# Designing a minibinder against restriction endonuclease subunit R

This site on restriction endonuclease subunit R, from a Chitinophagaceae bacterium, posed a problem of mixed chemistry. One helix displayed leucines beside an asparagine and an arginine, while nearby loops offered methionines and exposed backbone. A binder had to cover the greasy side chains without stranding the polar groups among them.

Target sequence: MSLVLLNQYLRGMIALQFPESKPSIRRQAGKEQVFCVARNRWVALTPEEWVRQNLLLMMHENFGYPLSLASVEKQVRVGELTRRFDILWYDRQGRPFLVMECKEPDVALTEDVLQQVLRYNIPLRAPFVFISNGKACMGFELIQDQFREIGEFPPMPLH

Starting 64-residue minibinder: MNYEEIAALLKSMLADDNITEAEIDANAQRIFNALQEIGSSGLPKARREKLIDLTSKIIEAKLQ

All structures and binding effects described here were inferred by computation, not observed in experiments.

At the start, the binder's second and third helices lay against the target helix, and the loop between them reached the target's Met13, Ala15, Leu16 and Lys135. At each step a script mutated the parent, meaning the best design so far. Mutations always refer to the binder.

## The two helices over the target's leucines

Step 1 made R48T, L51M, I52M and I59V in helix 3. Arg48 had hydrogen-bonded to the target's Met13 backbone and, with Leu51 and Ile52, covered its Leu10. Ile59 had touched target Leu3, Val4 and Asn7. Predicted affinity fell sharply, and no reliable pose emerged. Threonine probably could not match arginine's reach, although any of the four mutations could have contributed.

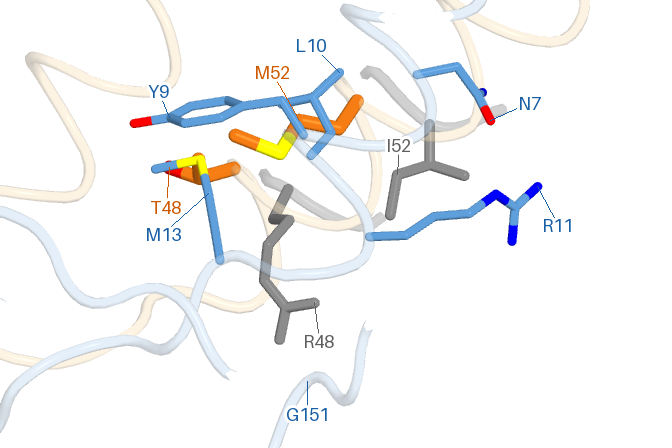
R48T and I52M overlaid on the parent's pose near target Asn7, Leu10 and Met13, with old side chains gray, new ones orange and target residues blue. Throughout, dashed lines are the polar contacts of just the one model drawn; the description keeps to bonds found in a majority of the models.

Step 2 paired Q29L with T55Q. Gln29 had hydrogen-bonded to the target's Met1 backbone, while Thr55 touched target Leu3 and bonded to Asn7. The result was a fall in predicted affinity. Leu29 merely rested against Met1, and Gln55 spread across target Leu3, Leu6 and Asn7, bonding to the Asn7 backbone. The lost Met1 bond or crowding by glutamine may have been responsible.

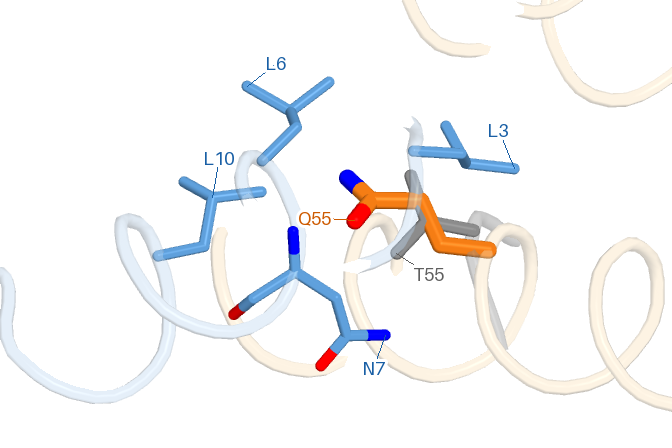
T55Q beside target Leu3, Leu6, Asn7 and Leu10.

Step 3 combined I24W, I31G, F32T and L51F. Ile24, Ile31 and Leu51 had touched target Leu3, Leu6 and Leu10 respectively, and Phe32 had spanned target Met1, Leu6, Tyr9 and Thr110. Predicted affinity fell steeply, leaving the binder's placement uncertain. Shrinking positions 31 and 32 plausibly removed hydrophobic cover, and glycine may have loosened helix 2.

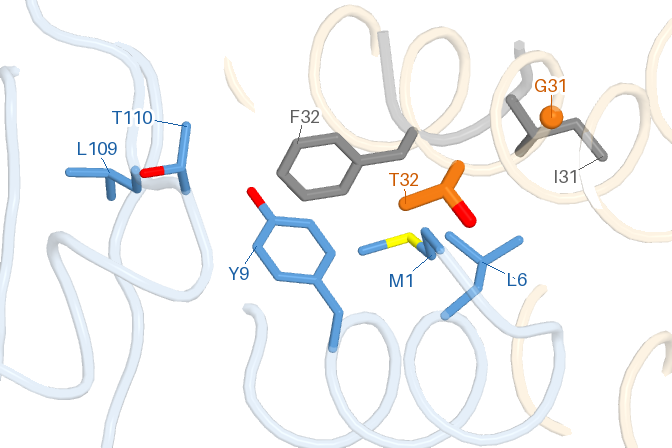
F32T and I31G overlaid on the parent's pose near target Met1, Leu6 and Tyr9.

Step 4 tried L51F and T55S, where leucine had met target Leu10 and threonine had met target Leu3 and Asn7. Predicted affinity held about level, so the parent stayed. Both new residues kept those contacts, serine's hydroxyl preserving the Asn7 bond. Elsewhere, binder Asp25 gained a hydrogen bond to the target backbone while binder Gln36 lost one, perhaps an even trade.

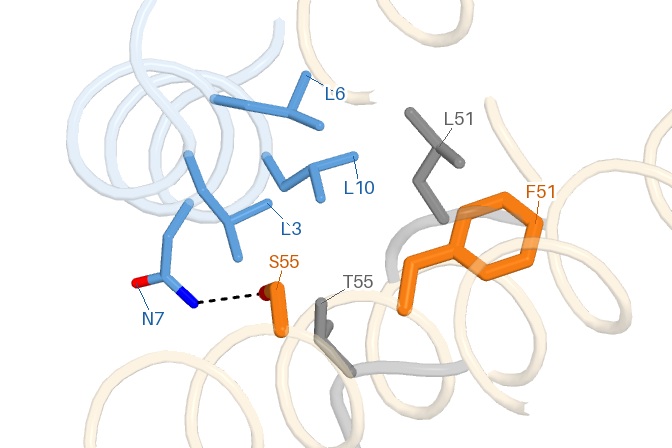
T55S and L51F facing target Leu3, Asn7 and Leu10.

Step 5 introduced L51Y and I52V. Both old residues had lain against target Leu10, with Ile52 also reaching target Asn7 and Arg11. A large fall in predicted affinity followed, without a dependable pose. Since phenylalanine had been tolerated at 51, the likelier causes were tyrosine's added hydroxyl or valine's shorter reach.

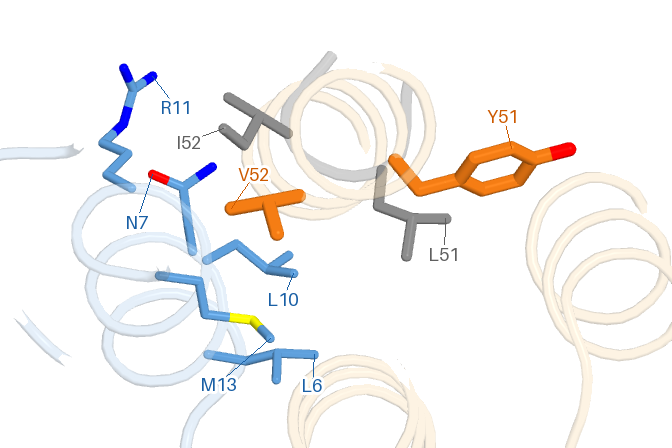
I52V and L51Y overlaid on the parent's pose near target Asn7, Leu10 and Arg11.

## Around the target's amino terminus

Step 6 made D25M and F32W in helix 2. Asp25 had touched target Ser2, and Phe32 had sat among target Met1, Leu6, Tyr9 and Thr110. Predicted affinity fell far below the parent's, and the complex could not be modelled with confidence. Tryptophan may have been too bulky, but its effect was not separated from the loss of aspartate.

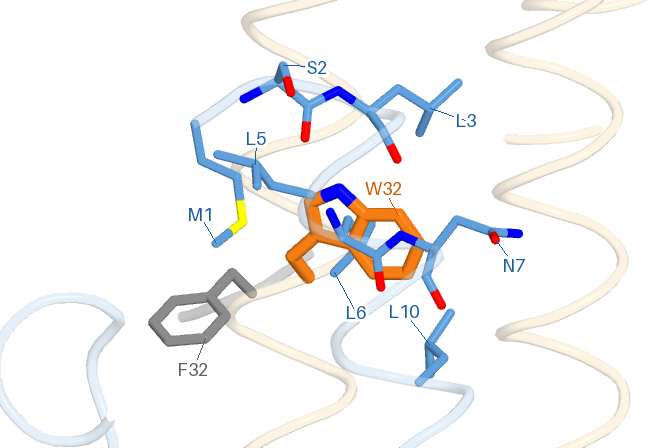
F32W overlaid on the parent's pose near target Met1, Leu3 and Leu6.

Step 7 changed the same phenylalanine with F32Y and added I59A, replacing the isoleucine on target Leu3, Val4 and Asn7. There was little change in predicted affinity, and neither mutation was kept. Tyr32 retained target Met1 and Tyr9 and bonded to the Leu109 backbone, which binder Gln36 released. Ala59 only grazed Leu3, but binder Leu63 now touched it, possibly compensating.

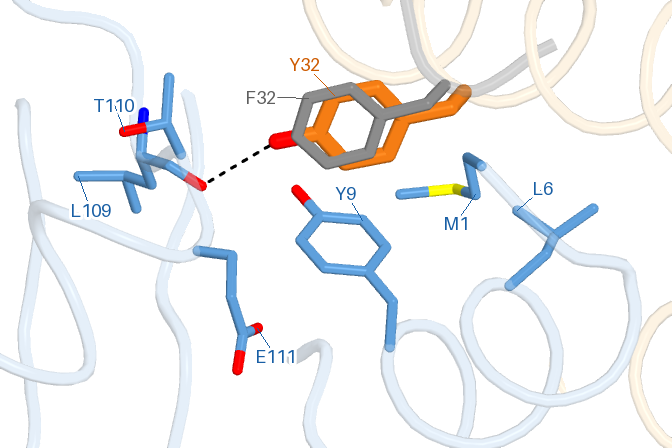
F32Y among target Met1, Tyr9, Leu109 and Thr110.

## The connecting loop and its flanking helices

Step 8 brought I31V and L43Y, at residues that had rested on target Leu6 and Met13 respectively. Predicted affinity barely moved, leaving the parent in place. Each replacement kept the same partner, suggesting that these hydrophobic contacts allowed some variation in size.

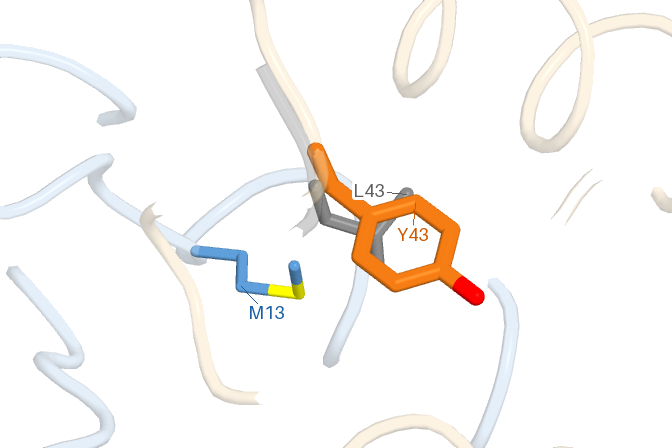
L43Y next to target Met13.

Step 9 made I58V and I59M. Both isoleucines had touched target Leu3, and Ile59 also its Val4 and Asn7. Predicted affinity was essentially unchanged, and the pair was not adopted. Valine and methionine reproduced those contacts, so this end of helix 3 appeared to accept several nonpolar shapes.

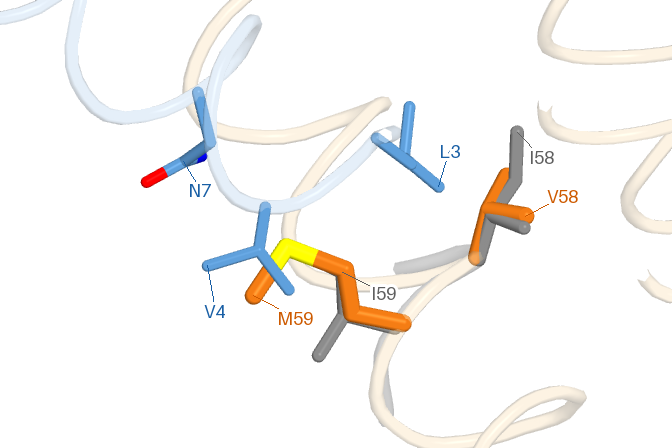
I59M and I58V against target Leu3, Val4 and Asn7.

Step 10 combined F32S, L35V, S40Y and I59H. Phe32 and Leu35 had shared target Tyr9, Ser40 had met target Ala15, Leu16 and Lys135, and Ile59 had covered target Leu3, Val4 and Asn7. Predicted affinity fell. Ser32, Val35 and His59 kept only target Met1, Leu10 and Val4 respectively, while Tyr40 shifted to target Leu10 and Met13. Binder Leu43 and Arg48 lost contacts there, suggesting a displaced loop as well as thinner packing.

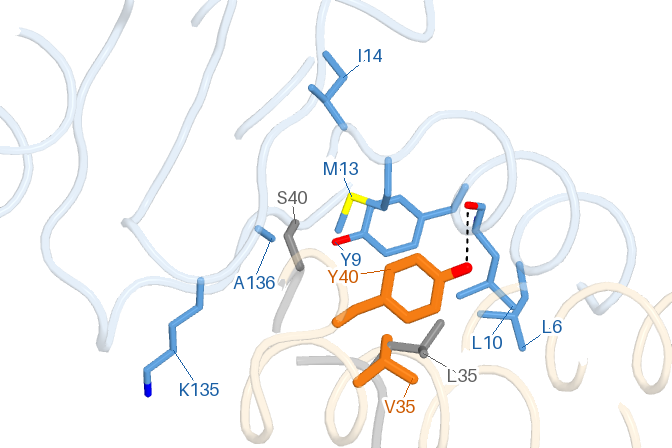
S40Y and L35V near target Tyr9, Leu10, Met13 and Lys135.

Step 11 introduced L43I, P44T, L51F and S56D. Leu43 had touched target Met13, Pro44 had no stable partner, Leu51 had touched target Leu10, and Ser56 had hydrogen-bonded to target Asn7 and Arg11. Predicted affinity rose, and this variant became the parent. Asp56 kept the Asn7 bond and formed a salt bridge with Arg11. Ile43 added target Ala15, Phe51 stayed on Leu10, and Thr44 made no lasting contact. Binder Asp25 and Ser41 gained hydrogen bonds to target Leu3 and Gln17. The charge pair was an attractive explanation, though no variant isolated it.

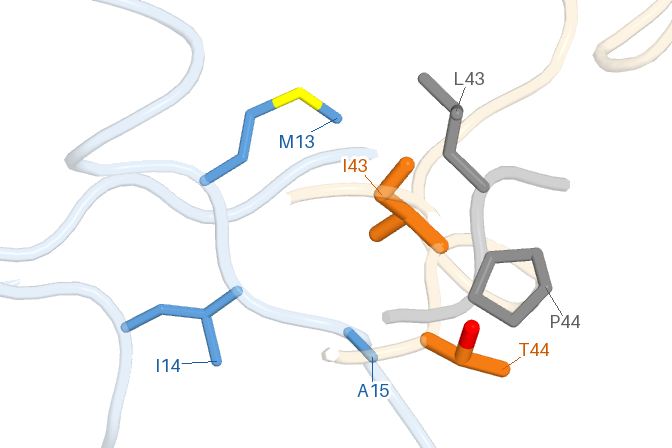
L43I and P44T beside target Met13, Ile14 and Ala15.

Step 12 applied I43L and T55S. Ile43 had covered target Met13 and Ala15, and Thr55 had met target Leu3 and Asn7. The pair produced a rise in predicted affinity, and both mutations were carried forward. Leu43 touched only Met13, Ser55 kept threonine's contacts, and binder Phe32 gained target Leu109 and Thr110. The smaller serine may have let the helices settle differently, but T55S had brought no gain alongside L51F in step 4, and the local contacts did not explain the rise.

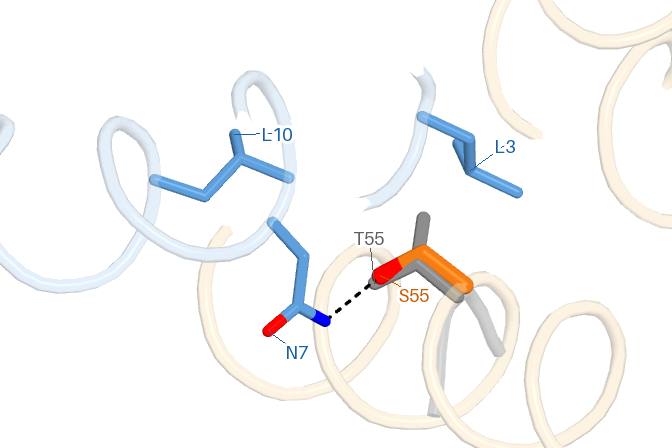
T55S near target Leu3, Asn7 and Leu10.

## Polar contacts along the target's helix and loops

Step 13 made D25K, L43Y, F51Y and S55D. Asp25 had bonded to the target's Leu3 backbone and Ser55 to its Asn7, while Leu43 and Phe51 covered target Met13 and Leu10. Predicted affinity fell heavily, with no trustworthy pose. Reversing the charge at 25 or placing a carboxylate against Leu3 could have been costly. Tyr51 was also suspect, having featured in the fall at step 5.

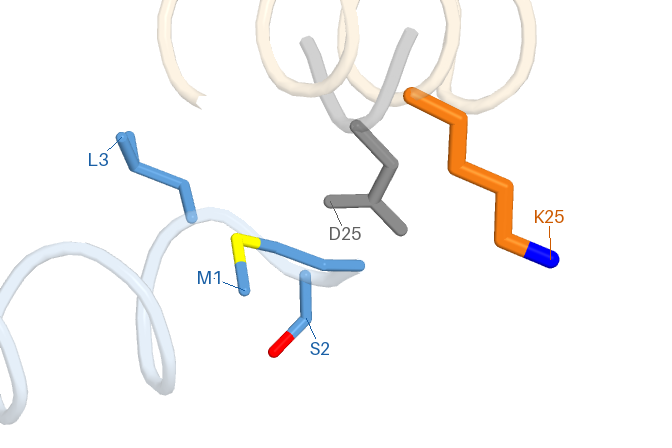
D25K overlaid on the parent's pose near target Met1, Ser2 and Leu3.

Step 14 paired S40G with I52L. Ser40 had hydrogen-bonded to the backbone of target Ile14, Leu16 and Lys135, and Ile52 had lain on target Leu10 and Arg11. The fall in predicted affinity was large. Gly40 retained only the main-chain bond to Lys135, whereas Leu52 kept both partners and added target Asn7. That pointed toward the missing serine hydroxyl, without clearing I52L.

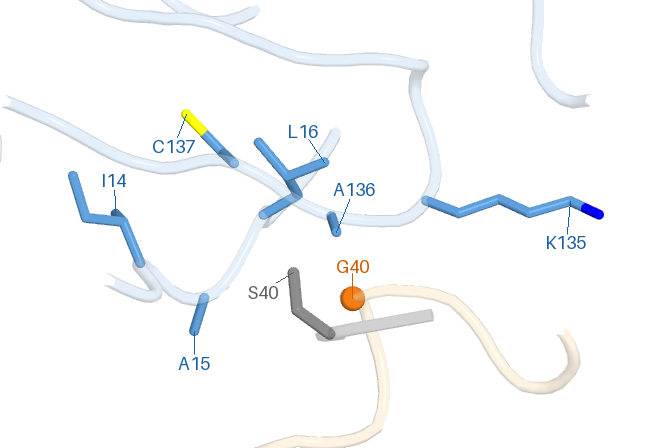
S40G among target Ile14, Ala15, Leu16 and Lys135.

Step 15 combined N33D, S41P, F51L and S55T. Asn33 had no regular partner, the Ser41 backbone had bonded to target Gln17, Phe51 had touched target Leu10, and Ser55 had met target Leu3 and Asn7. Predicted affinity fell a long way. Asp33 and Pro41 made no lasting contact, Leu51 and Thr55 kept their partners, and binder Phe32 lost target Leu109 and Thr110. Proline, rigid and lacking an amide hydrogen, may have disrupted the loop, though the other mutations could have contributed.

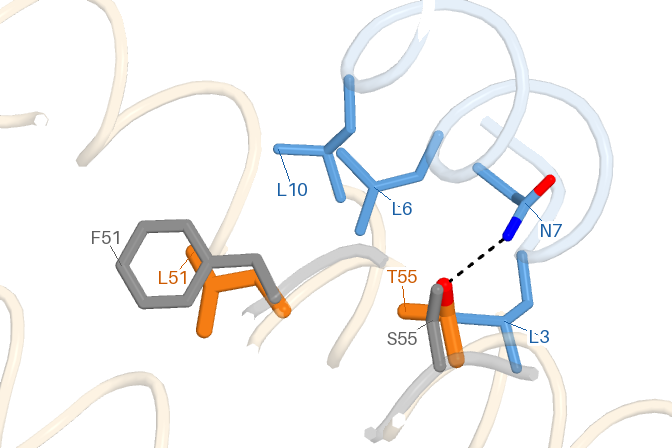
S55T and F51L facing target Leu3, Asn7 and Leu10.

Step 16 made M13A and S55G. The binder's own Met13, in helix 1, had only brushed target Leu3, while Ser55 touched that leucine and bonded to target Asn7. Predicted affinity fell below the parent's. Ala13 had no stable contact, and Gly55 scarcely reached Leu3 or Asn7. Losing the Asn7 bond and adding flexibility to helix 3 were plausible causes, as was altered packing within the binder.

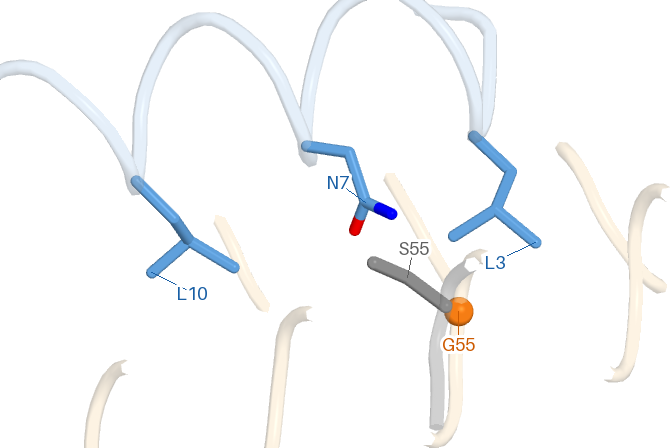
S55G beside target Leu3, Asn7 and Leu10.

## The whole interface

The best design came from step 12 and carried P44T, L51F, T55S and S56D, with position 43 restored to leucine. Its predicted affinity was far above that of the start, and its interface was modelled confidently.

Final sequence: MNYEEIAALLKSMLADDNITEAEIDANAQRIFNALQEIGSSGLTKARREKFIDLSDKIIEAKLQ

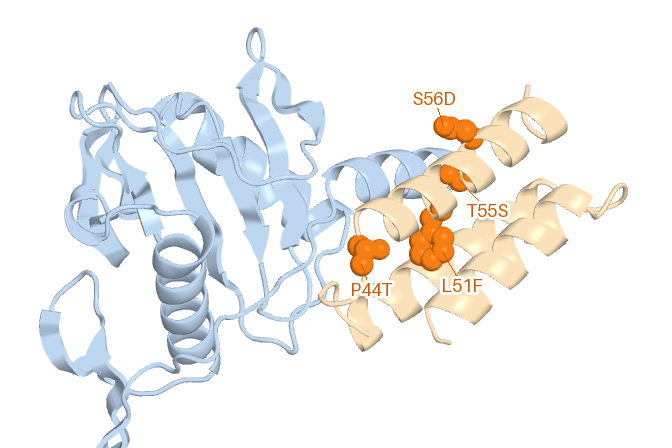
The final complex, with the target pale blue, the binder pale orange and side chains that differ from the start as orange spheres.

The predictions favored nonpolar cover for the target's Leu3, Leu6, Leu10 and Met13, supplied by binder positions 24, 28, 31, 35, 43, 51, 52, 58 and 59, with phenylalanine or tyrosine at 32. Positions 31, 43, 58 and 59 appeared forgiving. Among polar residues, they favored a small hydroxyl at 55 for target Asn7, aspartate at 56 for target Arg11, and binder Asp25, Gln29, Ser40 and Arg48 for exposed target backbone.

They disfavored variants with tryptophan or a small polar residue at 32, tyrosine at 51, glycine or tyrosine at 40, proline at 41, or glycine, glutamine or aspartate at 55. Every variant that replaced binder Asp25, Arg48 or Ile52 also lost much predicted affinity. All these mutations came in combinations, so each individual warning remains an inference.